Designing a minibinder against an invasion associated locus B family protein

The binder covers a patch of strands, loops and short helical stretches on an invasion associated locus B family protein from Magnetovibrio. This surface combines exposed aromatic rings with a mix of acidic, basic and neutral polar side chains.

Target sequence: MIRNLTPLSAGMALAVFLTFASPLPPAHAEALADNGAWQAIKELENGKPVCVMSAEPSKSEGNYTQRDTVLAIISHRVHEKRIGEVGIQIGYTFAAKSEAIATIDGKSEFKLFTQGGHAWAYDADADKALIAAMKAGTQMVVKGTSSRGTETTDTFSLSGFTATLNAINTACGVK

Starting binder, 75 residues: MSFFDDLEEDIDYLVEAPDRLFGIYKDLARRHGISVADVVDFLDRYLEGSSDGDVDPDVLEAVRRFRDRFADLMQ

Modelled complex:
């Protein structure tokens, strides 16, 4: 006659004990969206939420032999009032004082200043204009020049851009 | 080392993109463990070294504003 021991609530107690079993590094982001070419996460930066969306290019052209990761990035750092910041991680070091050019659907051109391996819109109004063009567009073509003189052209699909932007706006409380 | 070398290279951009560069270099300093005080000290030394009139006054004013924004973070 056997007490069938049902370890009741062991799942909840075990989850608590596993959480305290070792100091875990706080090292992961919350997945927010994955729409078309675009994916989004929410992460912590000094204990404050940051929402980031990114895409890899659908096509990359240039006479290079090695290149680091290429991303188009939109971020929200609400606690710093930095909303909808557009950045391009180009995978090389830009030629000094060069500008990158982002073109939406072969029509709307946006000049981006370069710093190291990144290109940025010059201010928040330029960010807003570029994002508006991306919401209305189908592809973005980014042209840049490396510190070695290599010219590159990267094509980003804008499929899923608006849906992913809406996801990071919601997650970070941006209208 | 490369943080301050990059910042010195970007000084001229402070006229055109002051808010963007403040955000960029605040993020870089945090990422590389560079204190706000060290950034302010570098900019103060830049301003002192530029007092002989070699640098455009608009650039110097942009550097002063940039320095003051970093100094405000220490409060």
């Amino acid at each position: 006659m056997i007490r069938n021991l049902t370890p009741l609530s062991a799942g909840m107690a075990l989850a608590v004990f596993l959480t305290f079993a070792s100091p875990l590094p706080p090292a992961h982001a919350e997945a927010l969206a994955d729409n078309g070419a675009w994916q989004a996460i929410k992460e912590l930066e000094n204990g404050k939420p940051v929402c980031v969306m990114s895409a890899e290019p659908s096509k990359s052209e240039g006479n290079y032999t090695q290149r680091d990761t290429v991303l188009a990035i939109i971020s929200h750092r609400v606690h710093e009032k930095r909303i909808g910041e557009v950045g391009i991680q180009i995978g090389y070091t830009f030629a000094a004082k060069s500008e990158a050019i982002a073109t939406i659907d072969g029509k709307s051109e946006f000049k981006l200043f370069t710093q190291g391996g990144h290109a940025w819109a010059y201010d928040a109004d330029a960010d807003k204009a570029l994002i508006a063009a991306m919401k209305a567009g189908t592809q973005m073509v980014v042209k840049g020049t490396s510190s070695r003189g290599t010219e590159t052209t990267d094509t980003f699909s804008l499929s899923g851009f608006t849906a992913t932007l809406n996801a990071i706006n919601t997650a970070c409380g941006v209208k | 080392m490369s943080f301050f070398d990059d910042l010195e290279e970007d000084i001229d951009y402070l006229v055109e993109a002051p808010d963007r560069l403040f955000g960029i270099y605040k993020d870089l300093a945090r990422r590389h463990g560079i204190s706000v005080a060290d950034v302010v000290d570098f900019l103060d030394r830049y301003l002192e070294g530029s007092s002989d009139g070699d640098v455009d006054p608009d650039v110097l004013e942009a550097v002063r504003r940039f320095r003051d924004r970093f100094a405000d973070l220490m409060q």

All structures and binding effects here are computed rather than measured, and may be mistaken.

In the starting model, binder residues Y13, A17, R20, L21 and I24 gather around target F113, with target W120 and Y122 extending the aromatic surface. Farther along helix 3, binder K26, D27 and R30 form salt bridges with target E80 or R82. Each variant is made from, and compared with, the best design so far, called the parent.

1. The variant with E9->K and I24->S is annotated in the prediction as strongly affinity-lowering. In the parent, binder E9 in helix 1 only grazes target K97, while I24 in helix 3 rests against target F113 and W120. The variant cannot be placed reliably on the target. Replacing a hydrophobic contact with a small polar serine is a plausible cause, although the charge reversal may contribute.

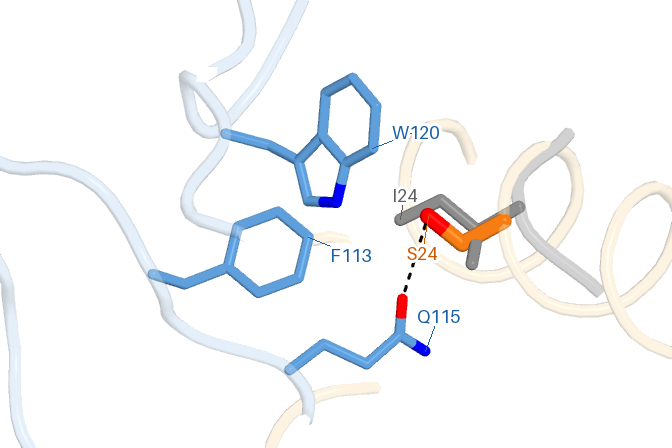
The I24->S swap, with the old side chain in gray, the new one in orange and target F113, Q115 and W120 in blue. Dashes in these pictures mark polar contacts in a single prediction; the discussion ignores those that don't recur across predictions.

2. The binder is changed by A17->P and R30->W, and a large impairment of binding is predicted. Binder A17 sits in a loop against target F113 and Y122, and R30 in helix 3 touches target N46 and pairs with E80. No dependable complex emerges. Proline could distort the loop and tryptophan cannot keep the salt bridge, so either swap might be responsible.

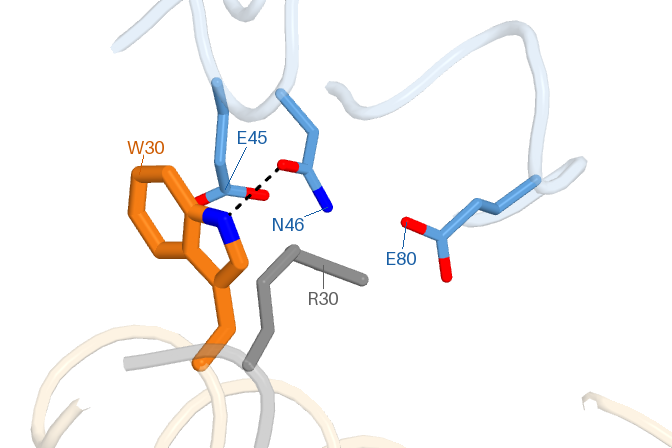
The R30->W swap beside target E45, N46 and E80.

3. Given E9->Y and R20->V, the model expects greatly diminished binding. Binder E9 is peripheral, but R20 in helix 3 lies against target E85, F113 and W120, hydrogen bonds to the A121 backbone and forms a salt bridge with D127. Valine has neither the reach nor the charge for this. That is the likelier explanation, though there is no trustworthy bound structure to check.

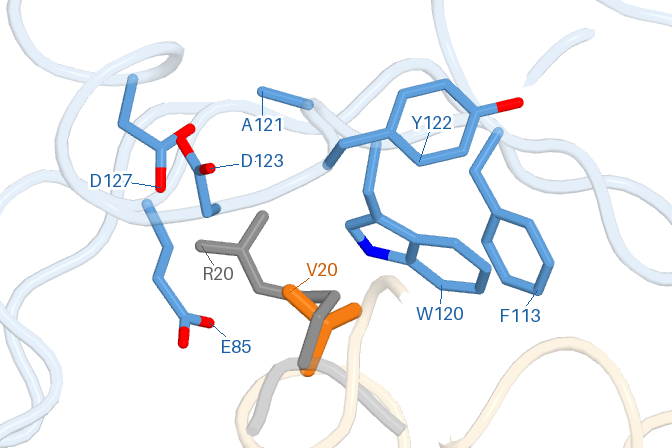
The R20->V swap among target E85, F113, W120, A121 and D127.

4. The variant with D6->P and I24->V is predicted to be affinity-lowering. Binder D6 in helix 1 only brushes target Q115, but proline there could disturb the helix. Valine keeps position 24 hydrophobic while offering less surface to target F113 and W120. The binding mode is uncertain, and the two effects cannot be separated.

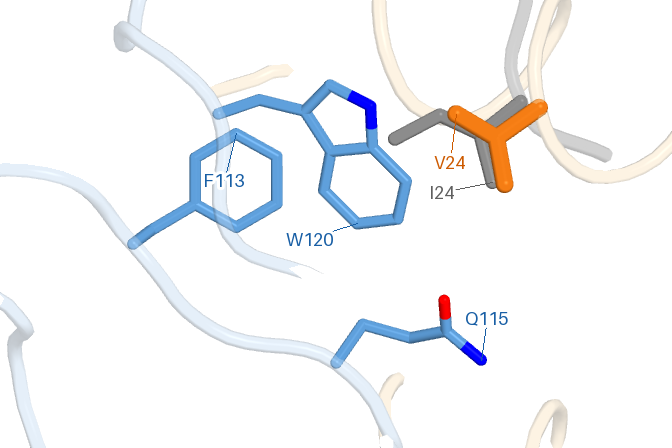
The I24->V swap near target F113, Q115 and W120.

5. The swaps are D10->N and R20->M, and what follows in the model is severely impaired binding. Binder D10, in a loop, hardly meets target Q115. Methionine at position 20 offers a long side chain, but it cannot pair with target D127 or donate a hydrogen bond to the A121 backbone. With no convincing placement for this variant, a tentative reading is that length alone is not enough.

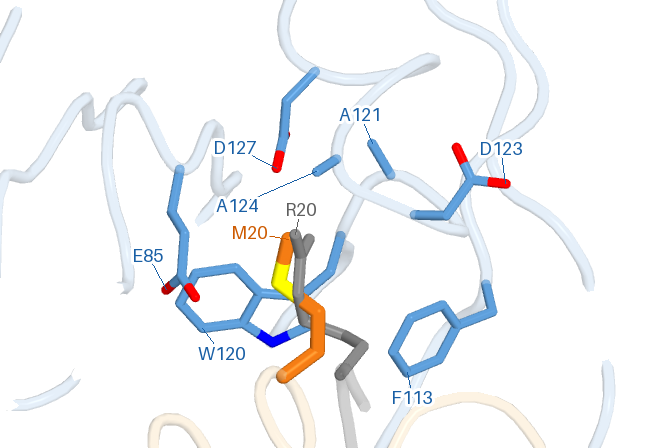
The R20->M swap with target E85, F113, W120, A121 and D127.

6. Given I24->F alone, binding is expected to diminish. The parent's isoleucine fits against target F113 and W120, whereas the variant finds no well-defined position. An aromatic patch does not automatically favor another ring, and phenylalanine may be too bulky or too flat for this space.

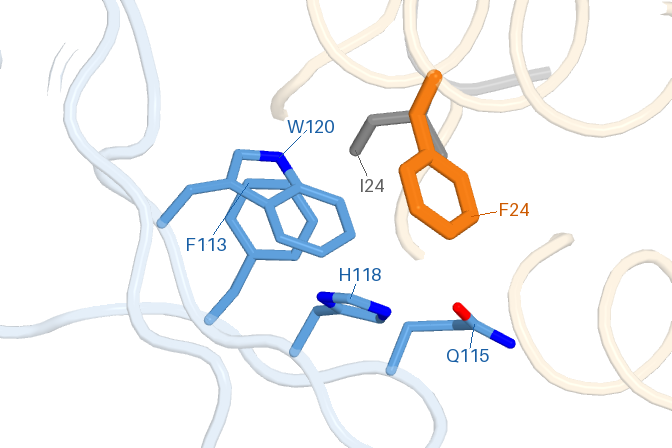
The I24->F swap near target F113, Q115, H118 and W120.

7. Variant G23->P is computed to be affinity-lowering. Binder G23 lies within helix 3, just in reach of target R82. The new contacts cannot be read with confidence, but proline lacks a backbone amide hydrogen and probably disrupts the helix that presents binder R20 and I24. The starting design is still the parent.

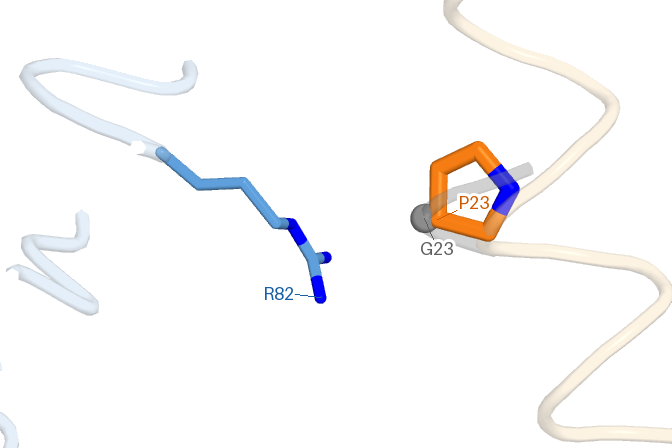
The G23->P swap beside target R82.

8. The binder is changed by R20->K, and predicted binding is enhanced. Lysine keeps the salt bridge to target D127, the hydrogen bond to the A121 backbone and the contacts with E85 and F113, while trading W120 for D123. Its smaller charged tip may fit the site more comfortably than arginine's broad guanidinium group. This variant becomes the parent.

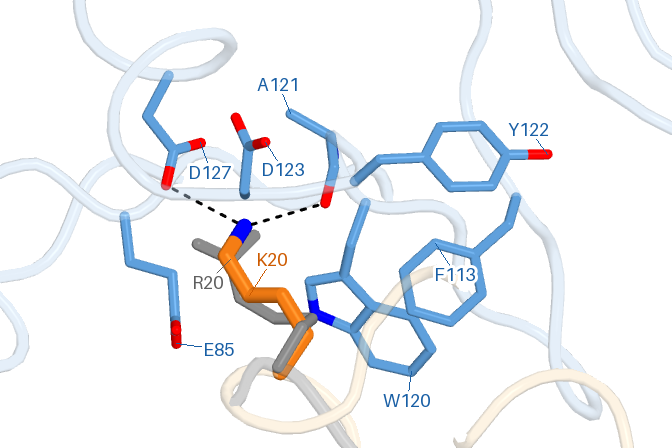
The R20->K swap among target E85, F113, W120, A121, D123 and D127.

9. Given M1->S and L21->M, the model expects improved binding. Binder position 1, at the chain's start, has no lasting target contact in either form. In helix 3, M21 touches target F113 less than leucine does, while binder Y25 now settles against target Q115. A small repacking is possible, but the contacts do not clearly explain the gain. Both swaps are carried forward.

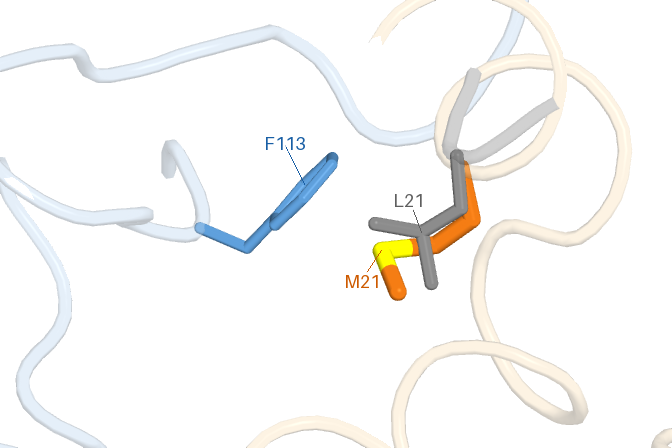
The L21->M swap next to target F113.

10. The variant with D6->E and L28->E is modelled as roughly affinity-preserving. The longer binder E6 reaches target Q115 to make a hydrogen bond, while position 28 in helix 3 gives up its faint contact with that residue. Binder E9 also loses a backbone hydrogen bond with target K97. These changes may offset each other, and the parent stays.

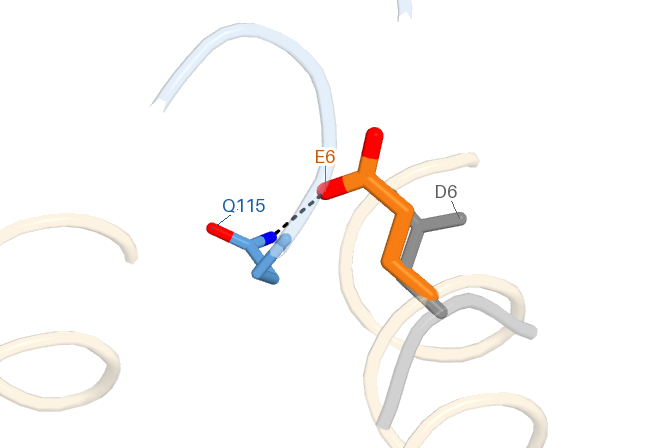
The D6->E swap beside target Q115.

11. The swap is D27->E, and the computed result is impaired binding. Binder D27 in helix 3 pairs with target R82 despite the nearby acids E45 and E80. Glutamate loses that bridge yet stays close to target E45, and binder R30 loses the salt bridge it makes with E45 in the current parent. Since the charge is unchanged, side-chain length appears to matter in this network.

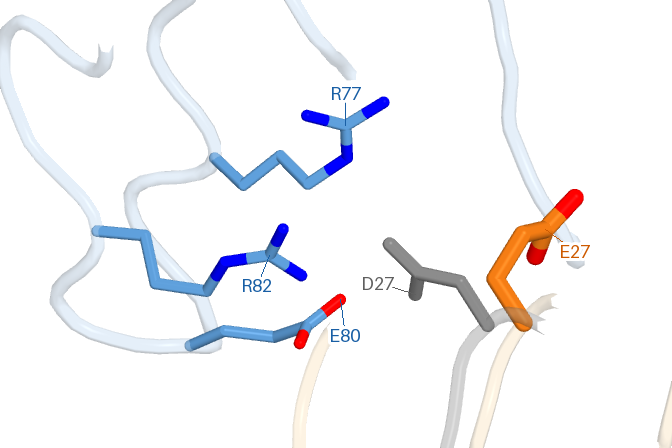
The D27->E swap near target R77, E80 and R82.

12. Given Y13->N and R30->D, expected binding is essentially unaltered. In helix 2, asparagine maintains tyrosine's contact with target F113, and binder M21 closes against the same ring. Binder D30 loses the bridge to target E45 and merely skims N46. The links from binder K26 to target E80 and from binder E9 to target K97 also disappear. Better packing may compensate, or those links may be worth little. Neither swap is kept from this variant.

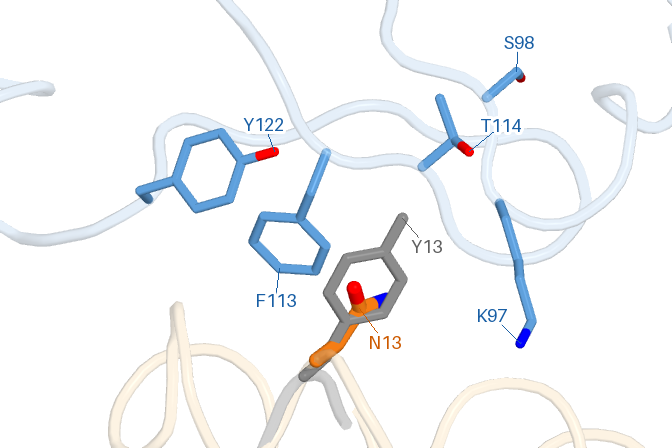
The Y13->N swap with target K97, F113, T114 and Y122.

13. The variant with G23->L and R30->H is predicted to be sharply affinity-lowering. Binder L23 presses against target R82, H30 loses the bridge to target E45, and binder K26 parts from target E80. Binder Y13 does gain contact with target Y122. Variant 12 loses the same salt bridges at no net cost, which casts suspicion on bulk at position 23 without proving it.

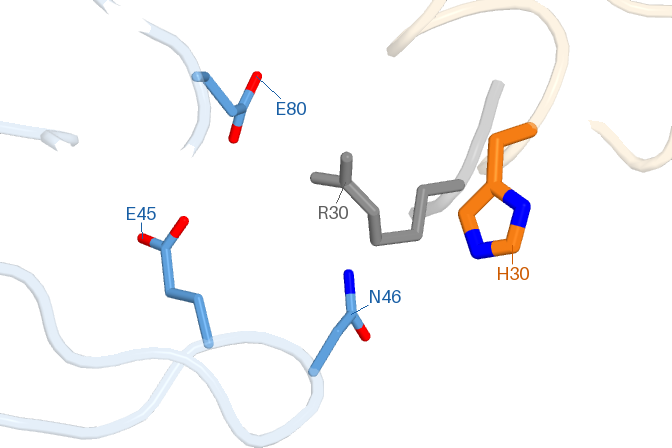
The R30->H swap near target E45, N46 and E80.

14. The binder is changed by D6->N and G23->Q, with impairment the predicted result. Binder position 6 remains marginal to target Q115, while Q23 leans on target R82. Binder K20 loses contact with target E85, and binder E9 loses its backbone hydrogen bond with target K97. As with leucine, a larger residue at 23 may nudge helix 3 out of place.

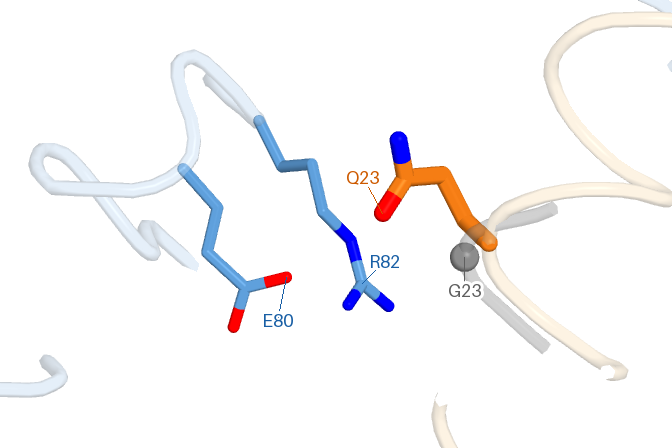
The G23->Q swap beside target E80 and R82.

15. Given Y13->N and Y25->I, the model expects improved binding. Binder N13 still rests on target F113 and adds hydrogen bonds to Q115 and the T114 backbone, while I25 in helix 3 retains tyrosine's contact with target Q115. Binder D6 gains a backbone hydrogen bond to target Q115 and contact with G116. Binder D10 now bonds to the backbone of target K97, which loses its salt bridge with binder D12. The asparagine's new bonds do not appear in variant 12, so its value may depend on the accompanying swap. Both swaps are kept.

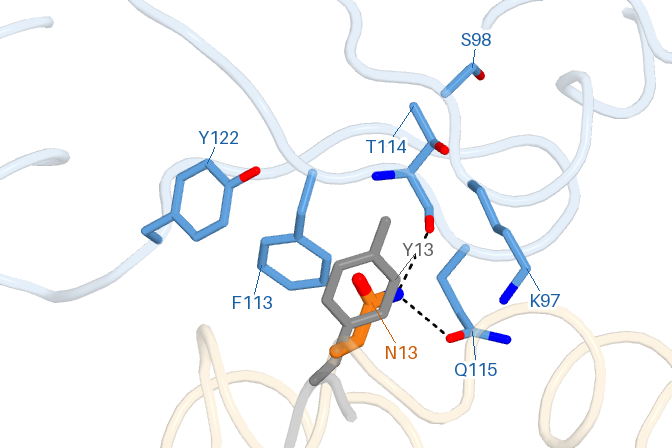
The Y13->N swap with target K97, F113, T114, Q115 and Y122.

The best design is variant 15, which carries M1->S, Y13->N, R20->K, L21->M and Y25->I. It is predicted to bind far better than the start, and its interface is modelled with confidence.

Final binder: SSFFDDLEEDIDNLVEAPDKMFGIIKDLARRHGISVADVVDFLDRYLEGSSDGDVDPDVLEAVRRFRDRFADLMQ

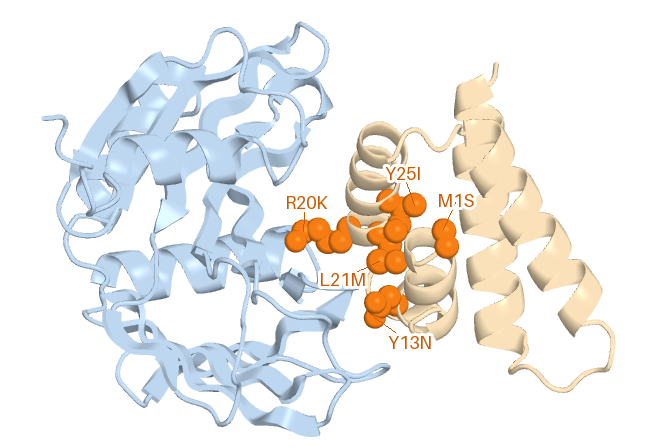
The final complex, with the target in pale blue, the binder in pale orange and side chains that differ from the start as orange spheres.

The predictions favor a binder that covers target F113, W120 and Y122 with well-sized nonpolar side chains: alanine at 17, methionine at 21 and isoleucine at 24. Binder position 20 appears to need both length and positive charge to reach target D127 and the A121 backbone, with lysine preferred over arginine. Around target T114 and Q115, the favored combination is binder N13 with I25.

At the charged edge, the models prefer glycine at binder position 23 and a short aspartate at 27, both facing target R82, whereas the salt bridges from binder K26 and R30 look more negotiable. They argue against proline at 23, phenylalanine at 24 and glutamate at 27. With less certainty, because those swaps come in pairs, they also discourage an uncharged residue at 20, bulk at 23, a smaller side chain at 24 and proline at 6 or 17.